Sequence variants of a minibinder against the bacterial peroxide stress protein YaaA

Target, peroxide stress protein YaaA: MKIVIQCAGTKKQQQPNAGFYTADHQLVKFVADPKKAPKSEHIFYAHPDDISDNQQTWRERLLEYNKSAEKNLFHLFPAYQLYDHKVYQALVKRFGIEKVFILSAGWGLIAADFLIPDYDITFSNAKNVESYAQRKKKDRYDDLCQIVNDGEDIIFVGGKDYQPLFKKLTADLSGLKKIFYNATQTPVAERGYCFERFITTQKTNWQYTCAQALIDGKI

Starting binder: MSRREERERKRKIKQVIEEMKPVAETAAAIIRAIGEAGGSQKAKNAVIDAFIEIIQAVAEKYGLSPEDQEYVKLVLLSQLFALVFRKPGR

The predicted pose of the binder on its target:
Amino acid sequence: MKIVIQCAGTKKQQQPNAGFYTADHQLVKFVADPKKAPKSEHIFYAHPDDISDNQQTWRERLLEYNKSAEKNLFHLFPAYQLYDHKVYQALVKRFGIEKVFILSAGWGLIAADFLIPDYDITFSNAKNVESYAQRKKKDRYDDLCQIVNDGEDIIFVGGKDYQPLFKKLTADLSGLKKIFYNATQTPVAERGYCFERFITTQKTNWQYTCAQALIDGKI
Amino acid sequence: MSRREERERKRKIKQVIEEMKPVAETAAAIIRAIGEAGGSQKAKNAVIDAFIEIIQAVAEKYGLSPEDQEYVKLVLLSQLFALVFRKPGR
């Protein structure tokens, strides 16, 4: 059983200066729409799929870094350690790091131990979300999918706004996909997907409560 | 920090980065050559480690603070990897 959980907006404080740099010595910060980001002498705002100074996209540079980064020289967090919630590490402890995946609005469906830089990209339209951080569902990303297609069943724990990306990235995986949801309206049936309602009074952040129930064996 | 102290700090950082540019180009060329010859990641890492040691020596020569030494190391490693994995234009 593989477990996919959506990313969180709140991230742990990284080591100072951790990340990639431009040829002009600026620290790269990843956002949905760099054109809307503030001007900065020290920060270069980039989309993950923008062409960098060596003709790779930043996503391609991150992939190469992970292939060769036994020492983690840029001090990147593994994905399950980046998000400021205890449930990510608890999932890894309970199920094993090889069974846990993160659905990231910036990077796609990634392994829990995939090394990633800080980023500010979300599907949320909440008033406190900066416009440069807002990923639109129509916006095209070269999203990763790091789940090996081995026929193992997959569980998704995440909110409504992340379900379309999960379905897109897992459509060709042969295992049965179970999607937890909290709405009272039953989702429309889809081949290869089953839906299980997680009953809760929470309107937001219920995915963490759902993930904890999985950890505890209650569901 | 005074305006004068900040200008001197930035000057030292710039000097380290400029002195290290040809070293980065040489290290990248060696790493690429190792890869083309079918060499191991261990061999490539030895070149990276040597590059870091040279960064430390040059940064100490210019009297960089520990924080500034870490900054220039990250900048120069990013330049090194950009050179190693550089692709033809898209």

All structures and outcomes described here were computed, and none was checked by experiment.

(1) The swap L74K caused a large decrease in predicted affinity relative to the starting binder, which remained the reference (the best design so far). In binder helix 3, L74 had rested against target N17, Y21 and F74. With lysine there, the binder could not be placed on the target with confidence, so no new contacts could be assigned. A likely cause was the cost of stripping water from a charged group to fit it beside aromatic side chains.

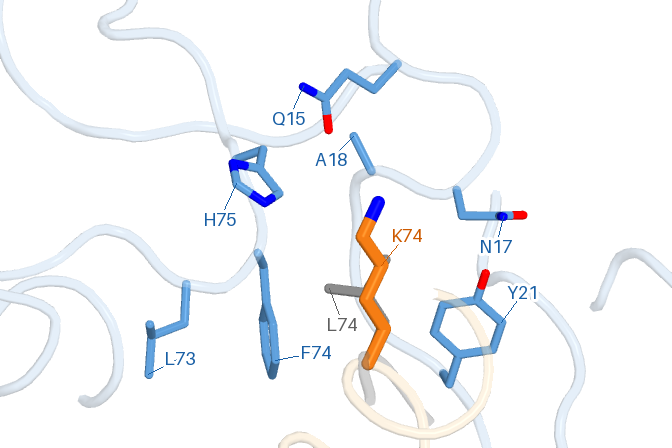
Binder swap L74K, with the old side chain in gray, the new one in orange and target residues, including N17, Y21 and F74, in blue. The close-ups each come from a single predicted structure, whose polar contacts are dashed; the text follows the consensus of the predictions, so the two can differ.

(2) I17F, in helix 1, was predicted to be beneficial, and this mutant became the reference. Both isoleucine and phenylalanine lay against target H25, while elsewhere binder L74 lost its contact with target Y21. Since no new partner was gained, the benefit may have come from a better fit of the broad aromatic ring to the histidine.

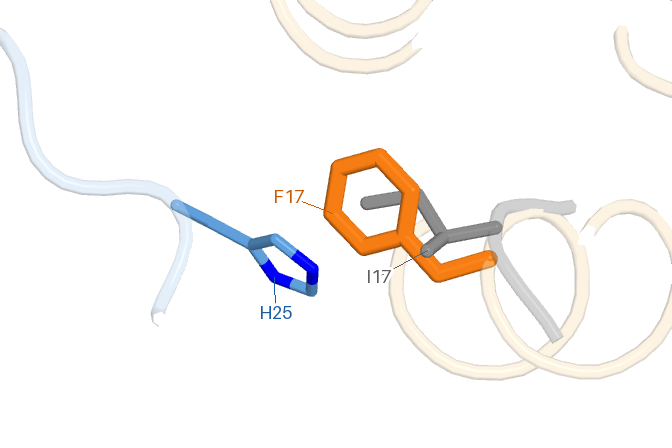
Binder swap I17F beside target H25.

(3) The V75A mutant scored above the reference and replaced it, carrying I17F forward as well. Valine at this helix 3 position had touched target Y21 and H25. Alanine kept only the Y21 contact, and the neighboring binder L74 regained its own contact with that tyrosine. The smaller side chain may have relieved crowding and let the helix settle against the target loop.

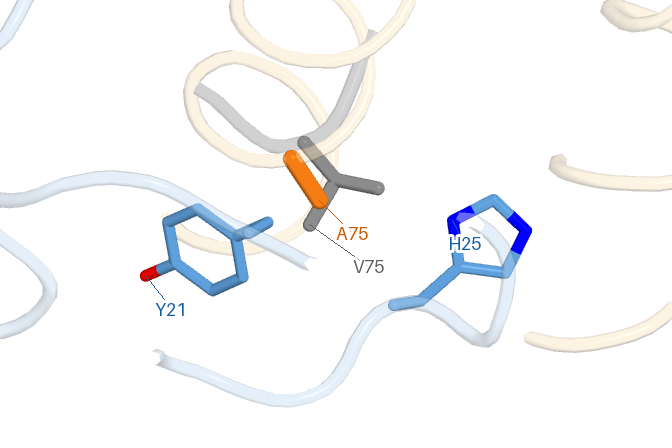
Binder swap V75A with target Y21 and H25.

(4) L74M was predicted to be neutral and was not retained. In the reference, binder L74 contacted target N17, Y21 and H75; methionine kept these partners and also reached target F74. However, the backbone hydrogen bond between binder S78 and target R61 disappeared, as did the packing of binder K87 against target Q55. A flexible nonpolar chain thus appeared to suit the site, with local gains perhaps offset by losses elsewhere.

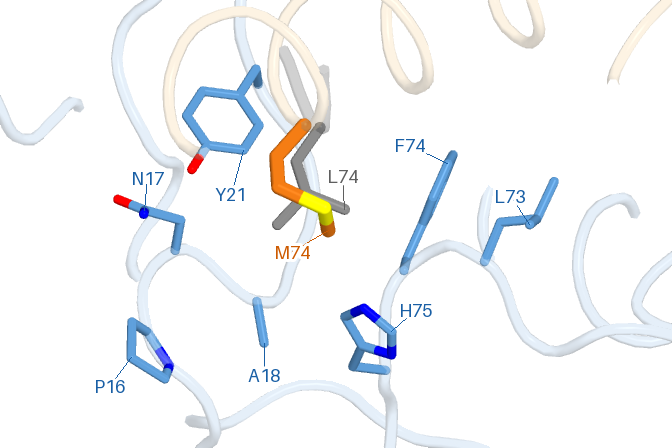
Binder swap L74M among target residues including N17, Y21, F74 and H75.

(5) The predicted effect of Y71Q+R86S was strongly negative, and neither swap was kept. Binder Y71, in helix 3, had packed against target N17 and Y21 and formed a hydrogen bond to the backbone of target H25. Glutamine preserved only the N17 contact. In the binder's terminal loop, serine touched target N54 as arginine had. The contacts therefore pointed to the loss of the tyrosine's ring and hydroxyl as the main cost, although this mutant did not separate the two swaps.

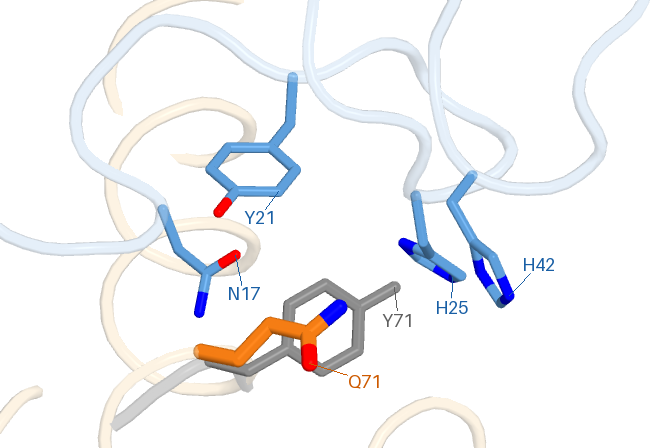
Binder swap Y71Q with target N17, Y21, H25 and H42.

(6) F85H left predicted affinity about the same, and the reference stood. Histidine at this helix 3 position lay against target E64, as phenylalanine had, suggesting that either flat ring could cover the glutamate side chain. Other contacts shifted with no net effect: binder L74 and L77 gained packing with target F74, whereas binder N45 lost its hydrogen bond to target E70 and binder F81 lost contact with target Y65.

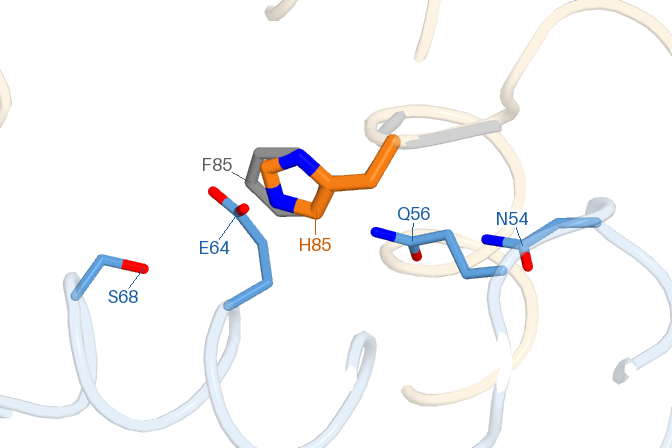
Binder swap F85H with target N54, Q56, E64 and S68.

(7) The R86A mutant scored level with the reference and was set aside. Arginine in the terminal loop had packed against target N54, which alanine only grazed. Neither the length nor the charge of binder R86 seemed to matter much. This strengthened the inference that Y71Q had been the damaging swap in mutant 5, though serine itself was not tested alone.

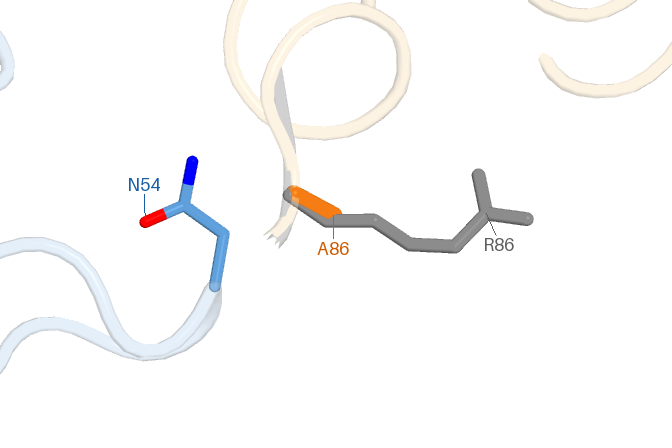
Binder swap R86A beside target N54.

(8) F17L+F81N was predicted to be strongly deleterious, so the reference was unchanged. Leucine at binder position 17 still contacted target H25. In helix 3, binder F81 had spanned target Y65, L73 and F74; asparagine retained only F74 and added a hydrogen bond to target R61. That bond may have been poor compensation for placing a small polar amide on a largely hydrophobic patch. Because the ring introduced in mutant 2 was removed at the same time, the decline could not be assigned to either swap alone.

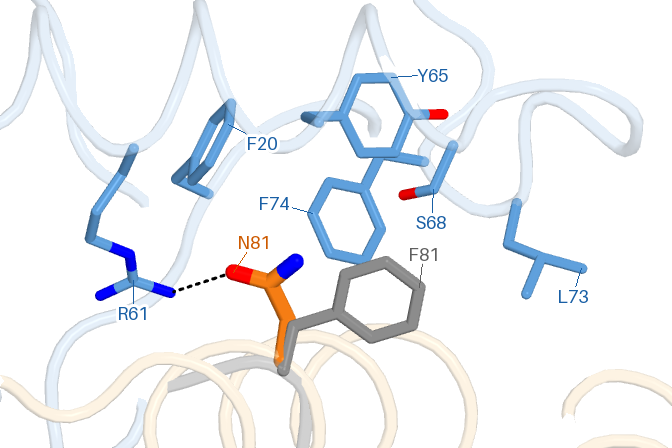
Binder swap F81N among target residues including R61, Y65, L73 and F74.

(9) With I52Y, in helix 2, predicted affinity decreased, and the swap was dropped. Isoleucine had made marginal contact with target L73, and tyrosine found no consistent partner on the target. The backbone hydrogen bond between binder S78 and target R61 was also lost. The bulkier ring may have disturbed the seating of the binder helices; the missing bond alone was an unlikely explanation, since the neutral mutant 4 had lost it too.

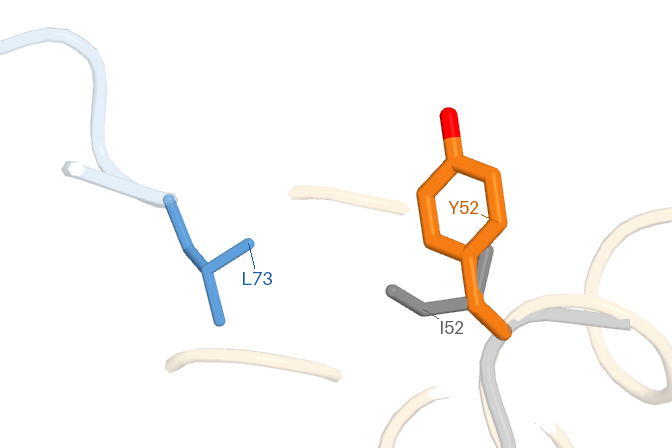
Binder swap I52Y beside target L73.

(10) The predicted effect of I48V was negligible, and isoleucine was retained. Both side chains at this helix 2 position only brushed target L73. Shortening a branched nonpolar residue by one carbon presumably cost little where the contact was already so light.

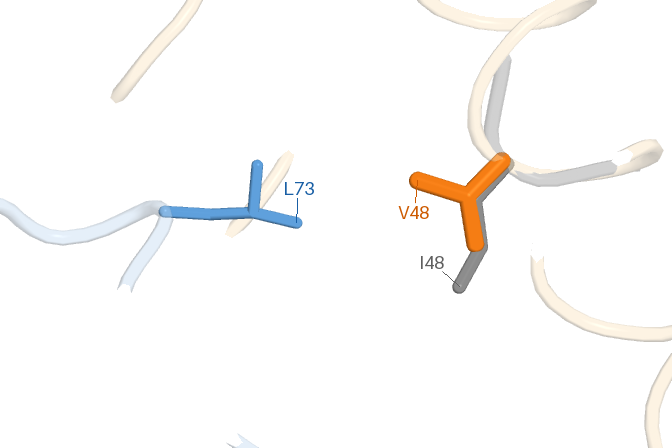
Binder swap I48V beside target L73.

(11) F81V was predicted to be neutral and was not carried forward. Valine kept the contact with target F74 but no longer reached target Y65 or L73, and binder S78 lost its hydrogen bonding to target R61. Meanwhile, binder I48 packed more closely against target L73, which may have compensated. An aromatic ring was thus not required at position 81. If asparagine had contributed to the decline in mutant 8, small size alone was probably not the reason.

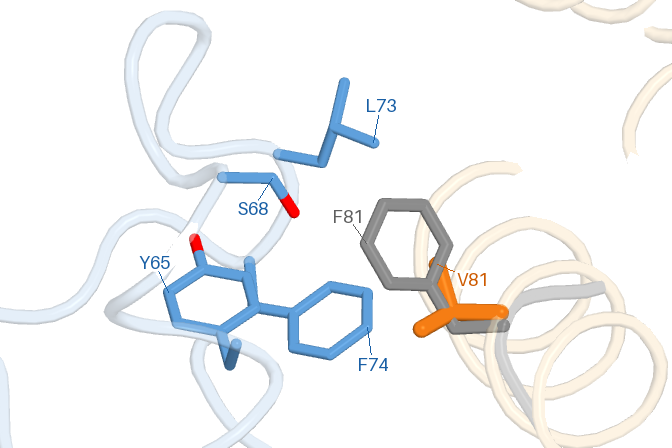
Binder swap F81V with target Y65, S68, L73 and F74.

(12) E70D+F81H increased predicted affinity, and both helix 3 swaps joined I17F and V75A in the new reference. Binder E70 had formed a hydrogen bond with target H75, whereas the shorter aspartate bonded to target N17. Histidine at position 81 kept target Y65 and F74 and exchanged target L73 for E64, while binder L74 gained contact with target F74. A ring with polar nitrogens plausibly suited this border between aromatic and acidic residues, offering a packing surface that asparagine lacked. Neither swap was tested alone, so the gain could be credited only to the pair.

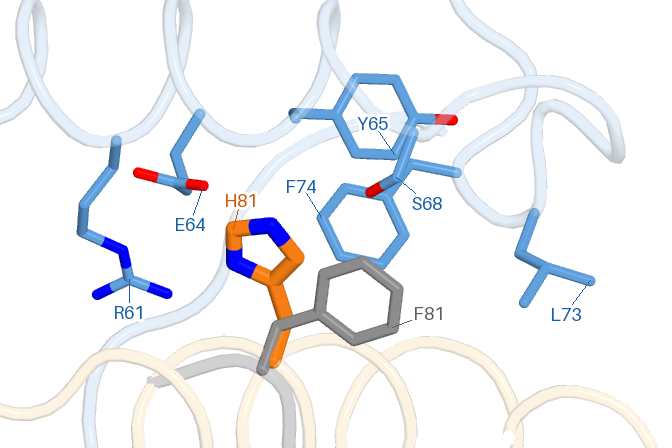
Binder swap F81H among target residues including E64, Y65, L73 and F74.

(13) The Q79Y mutant scored about the same as the new reference and was not adopted. Glutamine at this helix 3 position had made only glancing contact with target H25, and tyrosine made no persistent contact with the target. Unlike position 17, this site seemed poorly placed to present a ring to that histidine.

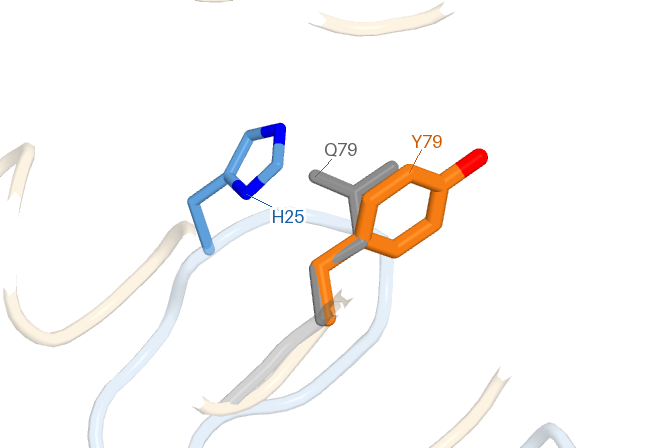
Binder swap Q79Y beside target H25.

(14) L74N produced no appreciable change in predicted affinity, and leucine stayed. Asparagine held on to target N17 and Y21 but gave up the leucine's contacts with target F74 and H75. Position 74 therefore tolerated an uncharged polar residue as well as methionine. This suggested that lysine had been penalized for its charge, perhaps together with its length, rather than for polarity as such, although the swaps were made in different references.

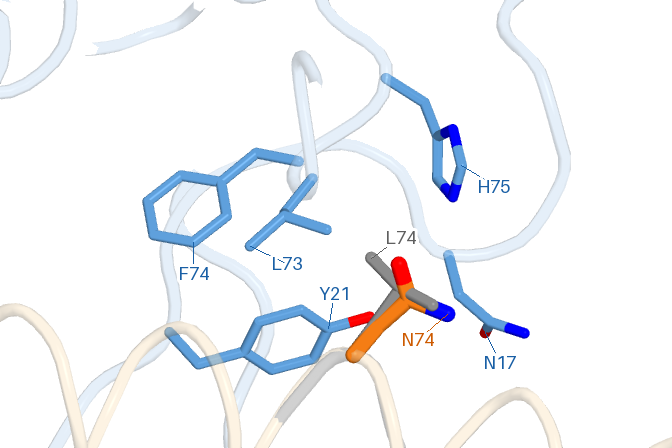
Binder swap L74N with target N17, Y21, L73, F74 and H75.

(15) Q41D, in helix 2, was predicted to be neutral, leaving the reference in place. Glutamine had only skimmed target S68 and E70, and the shorter aspartate had no stable target contact. The position was probably too peripheral for the added negative charge to matter, even with a target glutamate nearby.

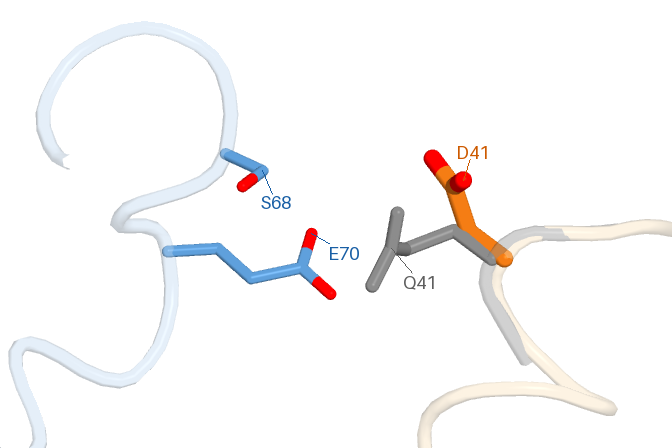
Binder swap Q41D with target S68 and E70.

The best design overall was mutant 12, which carried I17F+E70D+V75A+F81H. It scored far above the starting binder, and its interface was predicted with confidence.

Final binder: MSRREERERKRKIKQVFEEMKPVAETAAAIIRAIGEAGGSQKAKNAVIDAFIEIIQAVAEKYGLSPEDQDYVKLALLSQLHALVFRKPGR

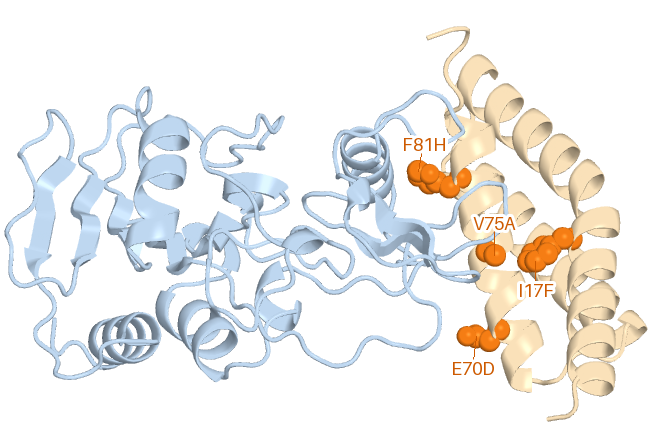
The whole final complex, with the target in pale blue, the binder in pale orange and the side chains of I17F+E70D+V75A+F81H as orange spheres.

Taken together, the predictions favored a binder that laid helix 3 across the target loop residues N17, Y21, H25, L73 and F74 and the target helix bearing R61, E64 and Y65. Binder Y71 and S78 combined packing with hydrogen bonds to the target backbone, and binder L74 and L77 supplied nonpolar surface. Around this core, binder K10, D49 and R90 formed salt bridges with target E41, K71 and E60, respectively. Binder N45 made a hydrogen bond to target E70, and the backbones of binder A82 and K87 bonded to target N54. These outer positions, like 77 and 78, were never varied, so their importance was inferred from contacts alone.

Among the varied positions, the predictions favored an aromatic ring at 17 against target H25, a small side chain at 75 against target Y21 and, most likely, tyrosine at 71. They also favored aspartate at 70 paired with histidine at 81, and an uncharged residue at 74, where leucine, methionine and asparagine all served. Positions 41, 48, 79, 85 and 86 accepted the swaps tried without predicted gain. The changes to avoid, on this computed evidence, were lysine at 74, a bulky tyrosine at 52, and the paired swaps that removed the ring at 71 or the rings at both 17 and 81.